# Interface review of a minibinder against an Actinomycetes carrier domain-containing protein

Target sequence: MTELETELCELFGEVLGVPGIEPEDHFFDLGGHSLLASKLVKQVHERYGVRVTLRSFYEDPTARAVAQHLDQAA

Starting binder, 78 residues: MTRDERILAFMKENGITKEDIEALYTIFKEARPFWRKLYLEAKGAGADGDDYKMIRRRYFHAKANHELNGHILKLLAQ

Structure prediction before any mutation:
Amino acid sequence: MTELETELCELFGEVLGVPGIEPEDHFFDLGGHSLLASKLVKQVHERYGVRVTLRSFYEDPTARAVAQHLDQAA
Amino acid sequence: MTRDERILAFMKENGITKEDIEALYTIFKEARPFWRKLYLEAKGAGADGDDYKMIRRRYFHAKANHELNGHILKLLAQ
């Protein structure tokens, strides 16, 4: 688990109100819904300067996938 | 506060726009029939394992969010 994955797991946990998020955990399986997904994507942009679209997030809604988006944008 | 008031307040607090809701509406409008087909096929086959439970969760999640986002769009049109 990378440092970036660790940070994103913490962000997922903050948004969902759930501790112990793993990088492969599916956001919507852990109680995520449309409004929380929107909040997450906004906070990713705020913290990392990268716009992850809601559609790309929906396709693989995991901390690992978001980390990959951030790595590709770097 | 009412549920609708809480939804609108949450959107304002987090910078969630009508355009975001429109995107989510389209995503779940498309996802709902995809997962419904898989759900009904698995259910009709008598499935009851972890894959079936995941498919069922994905279907009902897509249904709920399609309905939620549709409701929000109606609120924003008022």
């Amino acid at each position: 688990m990378t440092e970036l994955e660790t940070e994103l797991c913490e962000l997922f946990g903050e948004v969902l109100g759930v501790p112990g998020i793993e990088p492969e955990d599916h956001f919507f399986d852990l109680g995520g819904h449309s409004l929380l997904a929107s909040k997450l994507v906004k906070q990713v942009h705020e913290r990392y300067g990268v716009r992850v679209t809601l559609r790309s997030f929906y396709e693989d809604p995991t901390a690992r996938a978001v980390a990959q988006h951030l790595d590709q944008a770097a | 506060m009412t549920r609708d008031e809480r939804i609108l307040a949450f959107m304002k607090e987090n910078g969630i726009t009508k355009e975001d809701i429109e995107a989510l509406y389209t995503i779940f409008k498309e996802a709902r029939p995809f997962w419904r087909k898989l759900y009904l096929e698995a259910k009709g086959a008598g499935a009851d394992g972890d894959d079936y439970k995941m498919i069922r969760r994905r279907y009902f999640h897509a249904k709920a969010n399609h309905e939620l986002n549709g409701h929000i769009l109606k609120l924003l049109a008022q």

The site on this carrier domain-containing protein has three parts. One target helix presents Ser34, Leu35, Leu36, Ala37, Ser38, Lys39 and Lys42, and the binder's first helix lies against it. A largely hydrophobic patch of target Leu54, Arg55, Phe57 and Tyr58 faces the binder's second helix. The third helix runs past a more polar edge made of target His26, Phe28, Asp29, Gly32 and His33.

All structures and outcomes here are computed, and none has been confirmed by experiment. Each mutant is made from the best design so far and compared with it. Residues belong to the binder unless marked as the target's.

## The hydrophobic patch and the polar edge

Ala31→Asp, in the second helix, is computed to be strongly unfavorable. Ala31 rests against target Tyr58, whereas the aspartate finds no stable partner, and the contact between binder Phe28 and target Phe28 also disappears. A methyl group suits an aromatic neighbor, while a carboxylate probably costs too much to strip of water there.

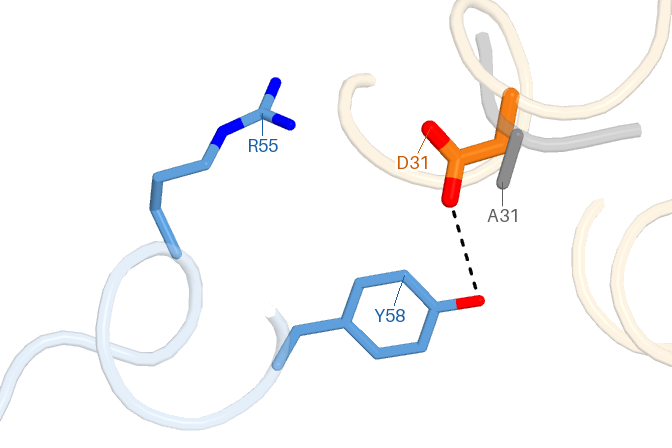
Ala31→Asp, with the old side chain in gray, the new one in orange, and target Arg55 and Tyr58 in blue. The close-ups each come from a single predicted structure, whose polar contacts are dashed; the description keeps to bonds found in a majority of the models.

Asn14→Gln with Arg58→Leu gives a much poorer predicted binder. In the starting design, Asn14 in the first helix touches target Lys39, and Arg58 in the third lies against target His26 and forms a salt bridge with target Asp29. The mutant cannot be placed reliably on the target. Leucine's inability to form that bridge is a plausible cause, but the two mutations are not separated.

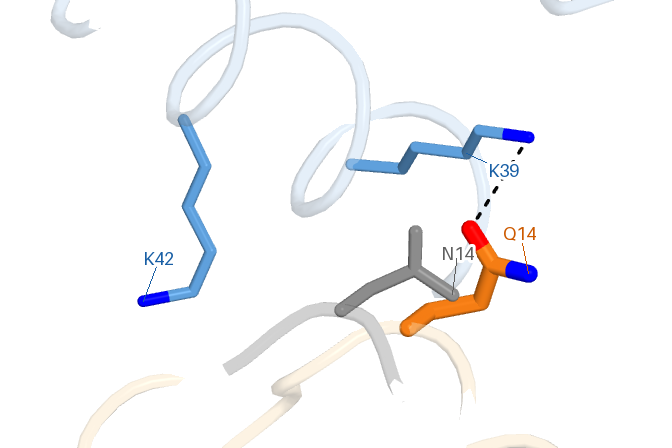
Asn14→Gln beside target Lys39 and Lys42.

His61→Phe, in the third helix, is expected to hurt. The histidine touches target Phe28 and hydrogen-bonds to the backbone of target Gly32. Phenylalanine keeps the first contact and reaches target His33, but cannot make the hydrogen bond. Binder Phe28 also parts from target Phe28, which suggests that the larger ring crowds this corner.

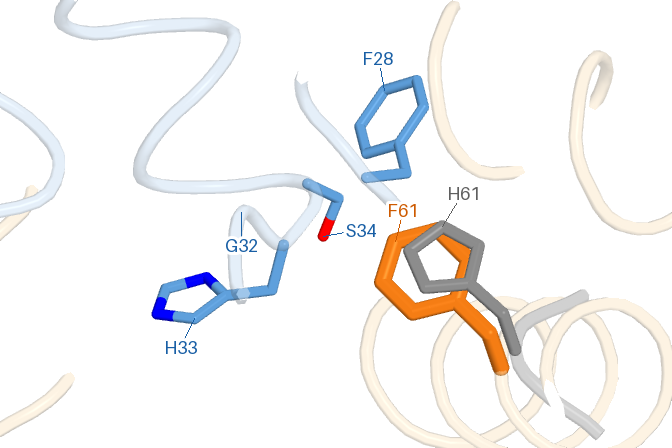
His61→Phe among target Phe28, Gly32, His33 and Ser34.

Together, Phe10→Val and Ile27→Glu are computed to be highly unfavorable. Phe10 in the first helix covers target Leu35 and Lys39, while Ile27 in the second sits among target Leu54, Arg55 and Tyr58. With one shortened and the other charged, no dependable binding arrangement emerges, probably because two hydrophobic contacts are weakened at once. The starting design remains the best so far.

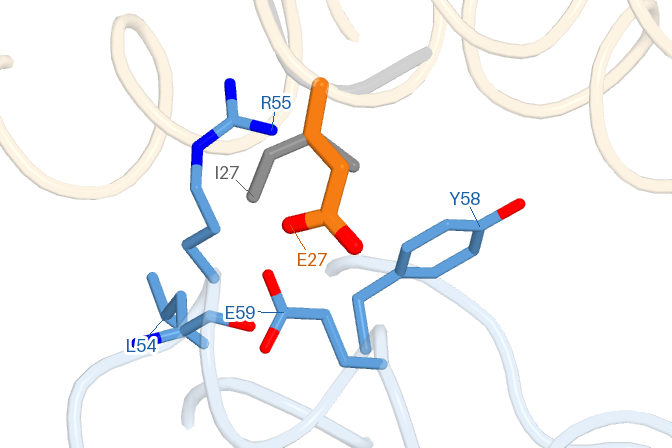
Ile27→Glu, with the mutant laid onto the earlier design's pose, near target Leu54, Arg55, Tyr58 and Glu59.

The mutant carrying Phe28→Val and Ile72→Val is a better predicted binder and becomes the best design so far. In the second helix, Val28 keeps target Tyr58 but no longer reaches target Phe28. In the third, Val72 gives up target Leu35, and His61 loses its hydrogen bond. In exchange, Met11 meets target Leu35 and Leu68 meets target His33. The smaller side chains may let the binder settle differently, though neither mutation can be credited alone.

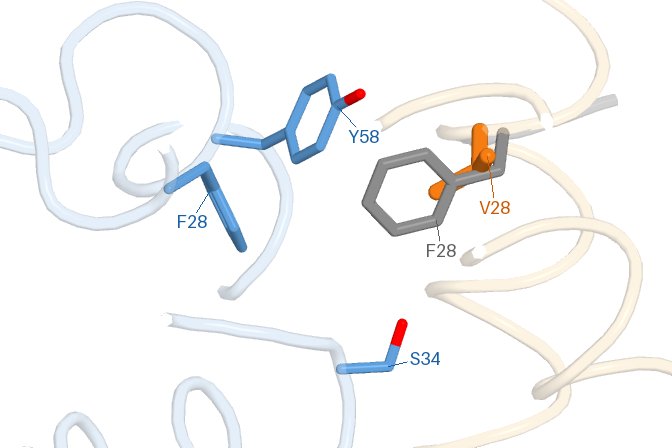
Binder Phe28→Val with target Phe28, Ser34 and Tyr58.

## Around target His33, Ser34 and Leu35

Leu68→Ser is expected to hurt badly. Leu68, in the third helix, leans on target His33, and serine holds no lasting contact in its place. The loss spreads: Asn65 drops its hydrogen bonds to the backbone and side chain of target Ser34, and Ile7 leaves target Leu35. The leucine's bulk appears to help position the neighboring polar contacts.

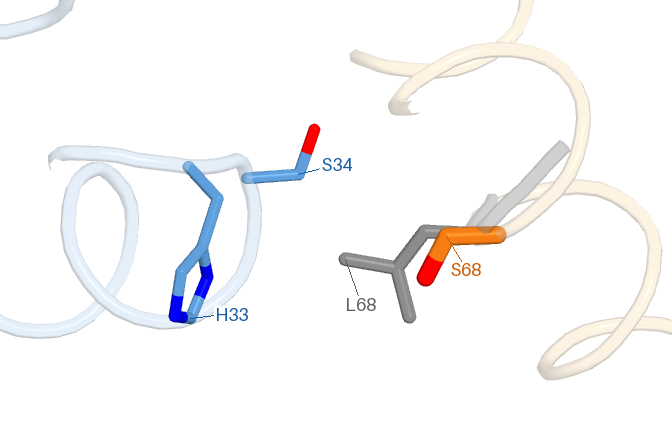
Leu68→Ser next to target His33 and Ser34.

At the same position, Leu68→Asn is computed to be unfavorable, though less so than serine. It too loses target His33 and the contact between Ile7 and target Leu35, but the Asn65 hydrogen bonds survive, which may explain the milder penalty. Both results point to a preference for a sizable nonpolar side chain, and Leu68 stays.

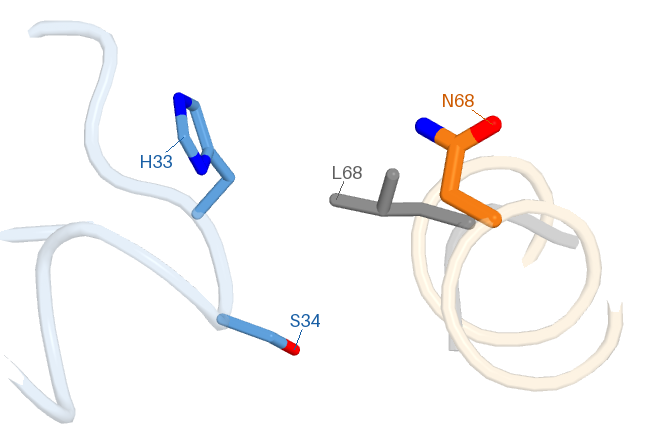
Leu68→Asn next to target His33 and Ser34.

Combining Phe10→Leu with Ile27→Arg yields a far poorer predicted binder. The binder adopts a different pose, in which position 10 touches target Leu35 and Ser38 instead of target Leu35, Leu36 and Lys39. Position 27 leaves the hydrophobic patch altogether, meeting target His26 and forming a salt bridge with target Asp29. The new ion pair seems to be poor compensation for the original packing.

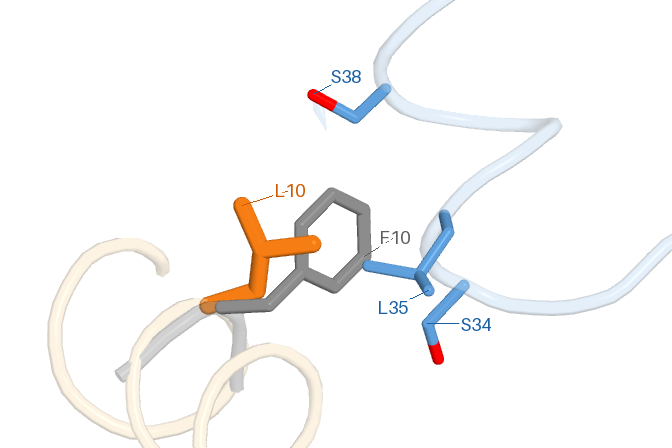
Phe10→Leu, with the old binder laid onto the new pose, near target Ser34, Leu35 and Ser38.

His61→Ser is computed to be favorable and is carried forward. By this stage the histidine only lies against target Phe28, and serine merely grazes that ring. No new contact accounts for the gain. Since the larger phenylalanine was unfavorable, a reasonable inference is that position 61 does better with less bulk.

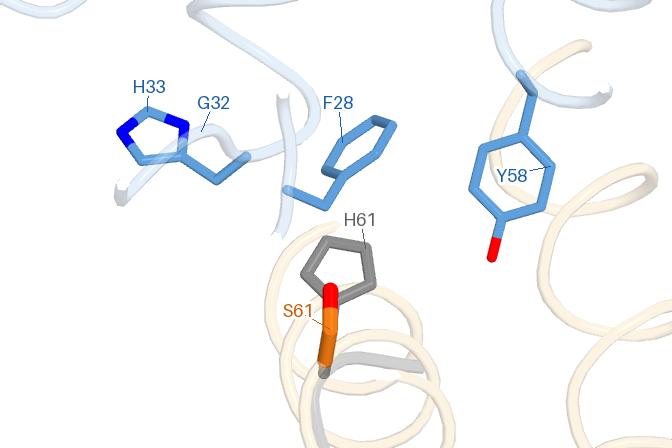
His61→Ser with target Phe28, Gly32, His33 and Tyr58.

Two third-helix mutations, Arg58→Lys and Asn65→Glu, are together expected to hurt severely. Lysine preserves the salt bridge to target Asp29 but loses arginine's hydrogen bond and packing with target His26. Glutamate retains asparagine's contact with target His33 and its hydrogen bonds to target Ser34. Elsewhere, packing is lost between Phe10 and target Leu36, Ala31 and target Tyr58, and Arg57 and target Asp29. The missing guanidinium group, the added negative charge or both could be responsible.

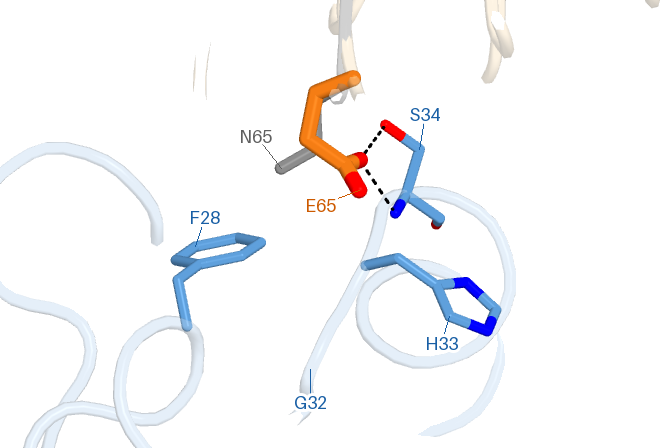
Asn65→Glu among target Phe28, Gly32, His33 and Ser34.

Asn14→Gln paired with Asn69→Ser makes a much poorer predicted binder. Gln14 still touches target Lys39, but Ser69 in the third helix loses asparagine's hydrogen bond to target Ser34. Ile16 shifts from target Lys42 to target Leu35, and Phe10 slips off target Leu36. Serine may be too short to make the bond, although Gln14, present in both of these unfavorable pairings at position 14, cannot be cleared.

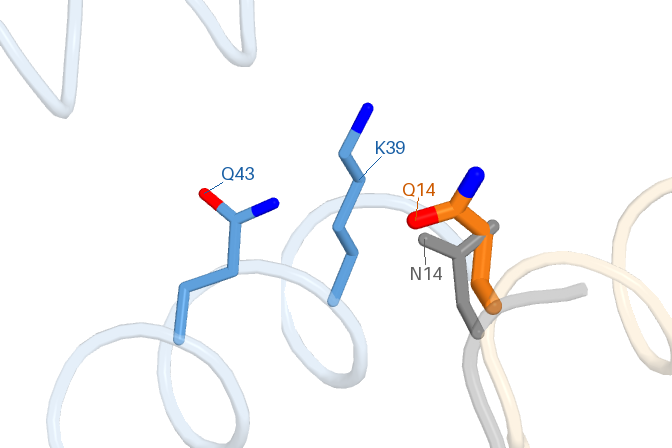
Asn14→Gln beside target Lys39 and Gln43.

Phe10→Trp with Ile27→Thr is computed to be very unfavorable. Tryptophan reaches the same target residues as phenylalanine, while threonine keeps target Arg55 and Tyr58 but loses target Leu54. Leu68 also takes over from Ile7 against target Leu35. A smaller, more polar residue probably covers the hydrophobic patch less well, and the larger ring at position 10 may carry a cost of its own.

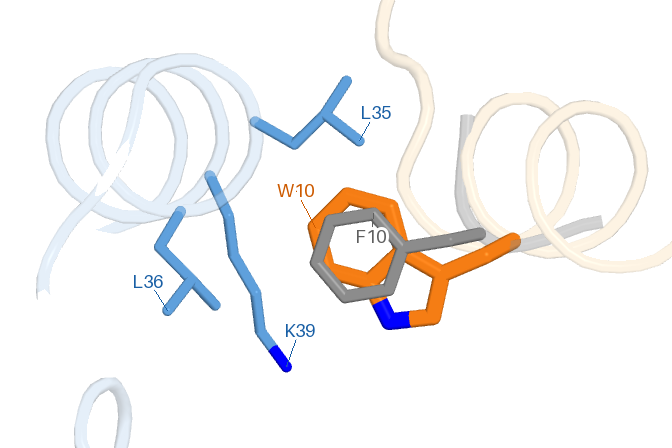
Phe10→Trp against target Leu35, Leu36 and Lys39.

## The space between target Ser34 and Leu54, and its rim

Leu24→Trp with Val28→Phe is expected to help, and this mutant becomes the best design so far. Leu24, in the second helix, spans target Ser34 and Leu54. Tryptophan keeps both, adds target Phe28 and Ala37, and makes hydrogen bonds to the target Ser34 backbone and to target Ser38. The restored binder Phe28 again touches target Phe28 as well as target Tyr58. Ile16 moves from target Lys42 to target Leu35, which Met11 leaves, and Asn65 loses its bond to the target Ser34 side chain. An indole, with its broad face and polar NH, plausibly suits this mixed surface, though the gain belongs to the pair.

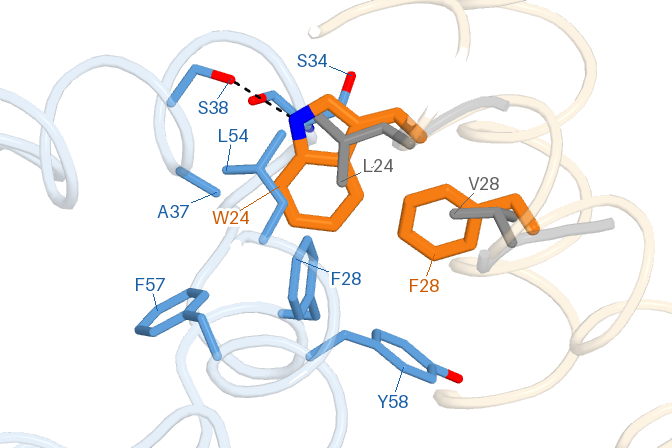
Leu24→Trp and Val28→Phe amid target Phe28, Ser34, Ala37, Ser38, Leu54 and Tyr58.

Changing the same positions by Trp24→Met and Phe28→Ile produces a poorer predicted binder. Methionine touches target Ser34, Leu54 and Tyr58 but lacks tryptophan's hydrogen bonds, and isoleucine keeps only target Tyr58, so neither reaches target Phe28. Met11 and Asn65 recover their earlier contacts, while Asp20 loses target Leu54. Hydrophobic character alone apparently does not replace the aromatic pair.

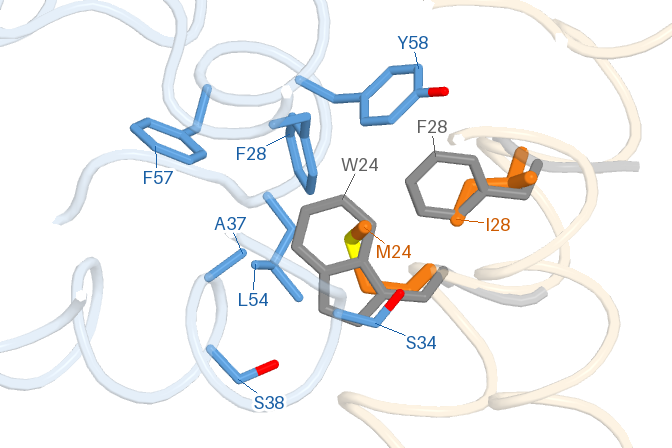
Trp24→Met and Phe28→Ile amid target Phe28, Ser34, Ser38, Leu54 and Tyr58.

Phe10→Val with Trp24→Thr is expected to hurt greatly. Valine has no consistent contact with the target, and threonine trades all of tryptophan's partners for target Tyr58. Ile16 loses target Leu35, Ile27 loses target Leu54, and the salt bridge from Glu30 to target Arg55 breaks. Removing both large rings seems to loosen the interface well beyond the mutated positions.

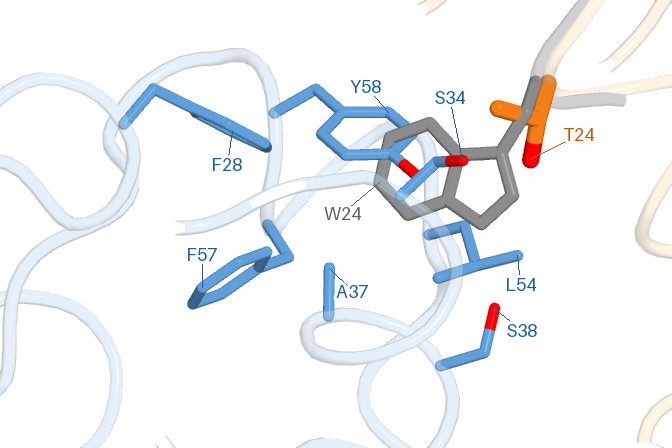
Trp24→Thr with target Phe28, Ser34, Ala37, Ser38, Leu54 and Tyr58.

Asp20→Val with Arg57→Asn is computed to be roughly neutral and is not carried forward. Valine, in the second helix, stays against target Leu54 but gives up aspartate's salt bridge to target Lys42, and the Gly15 backbone loses its hydrogen bond to that lysine. In the third helix, Asn57 only brushes target Asp29, with which arginine formed a salt bridge. These ion pairs may add little because water competes for the charges, although opposing effects of the two mutations could also cancel.

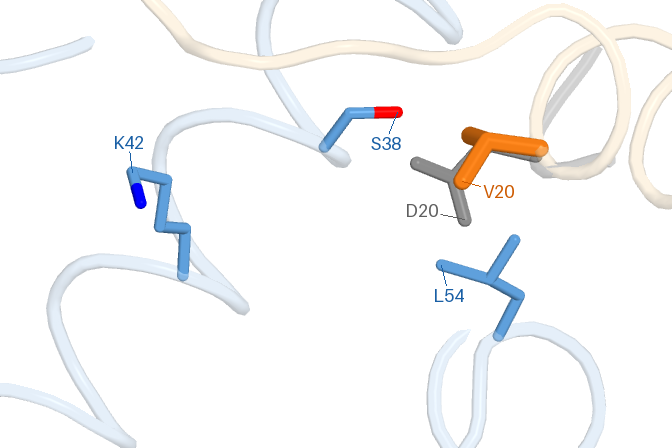
Asp20→Val near target Ser38, Lys42 and Leu54.

The mutant with Phe10→Gly and Phe28→Glu is a far poorer predicted binder. Glycine has no side chain to offer target Leu35, Leu36 and Lys39, and it may also destabilize the first helix. Glutamate leaves the rings of target Phe28 and Tyr58 and only skims target Ser34. Both mutations remove aromatic packing, and their shares of the penalty are unknown.

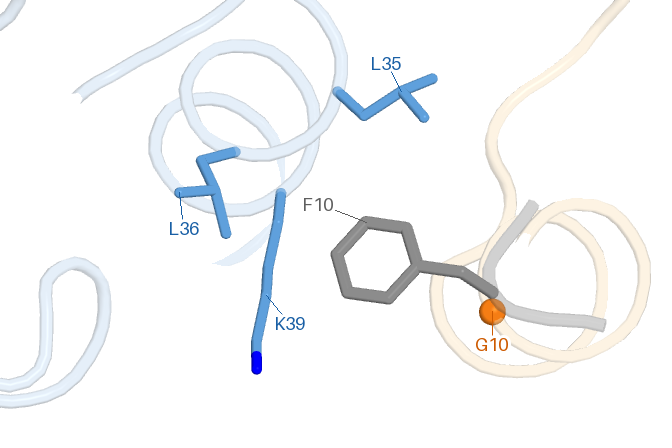
Phe10→Gly opposite target Leu35, Leu36 and Lys39.

On its own, Trp24→Gln is computed to be strongly unfavorable. Glutamine lies against target Ser34, Leu54 and Tyr58 and hydrogen-bonds to target Ser38 and Tyr58, but it misses target Phe28, target Ala37 and the bond to the target Ser34 backbone. Ile16, Ala31 and Leu68 also lose target Leu35, Tyr58 and His33, respectively. This mutant isolates the value of Trp24 and suggests that hydrogen bonds cannot substitute for the indole's size and shape.

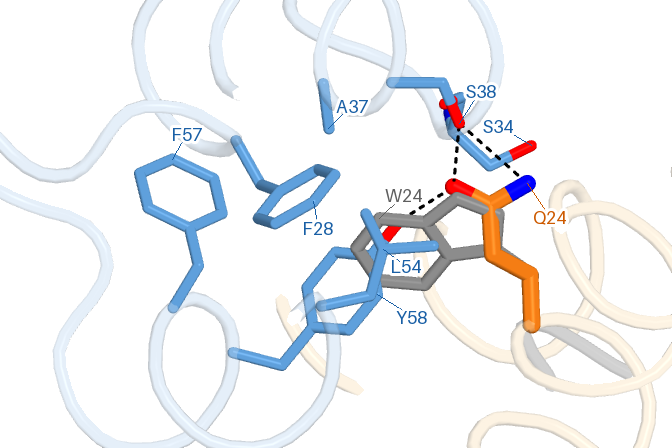
Trp24→Gln with target Phe28, Ser34, Ala37, Ser38, Leu54 and Tyr58.

## The interface as a whole

The best design overall carries Leu24→Trp, His61→Ser and Ile72→Val, with position 28 back at its starting phenylalanine. It is a far better predicted binder than the starting design, and its interface is modelled with confidence.

Final sequence: MTRDERILAFMKENGITKEDIEAWYTIFKEARPFWRKLYLEAKGAGADGDDYKMIRRRYFSAKANHELNGHVLKLLAQ

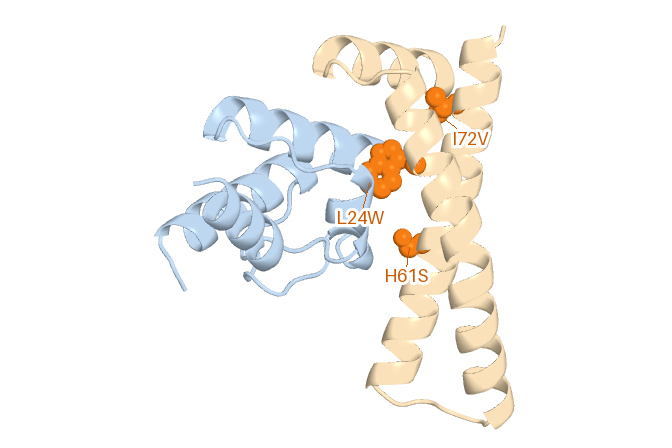
The final complex, with the target in pale blue, the binder in pale orange and the side chains that differ from the start as orange spheres.

The predictions favor a hydrophobic second helix built around Trp24, which fills the space between target Phe28, Ser34, Ala37 and Leu54 while also hydrogen-bonding. Beside it, they favor nonpolar Ile27 on the patch and small Ala31 against target Tyr58. Position 28 looks more permissive among hydrophobic residues, since valine and phenylalanine each appear in an improved design. On the first helix, Phe10 covers target Leu35, Leu36 and Lys39. Every mutant replacing it is predicted to be much poorer, though each also carries a second mutation.

On the third helix, the predictions favor a small residue at 61 and leucine at 68 against target His33. Evidence from paired mutations supports keeping Arg58 at target His26 and Asp29, and Asn65 and Asn69 as neutral hydrogen-bond partners for target Ser34. The salt bridges of Asp20 and Arg57 appear more open to change. The changes to avoid are charges at 27, 28 or 31, smaller or polar replacements at 10, 24 or 68, and added bulk at 61.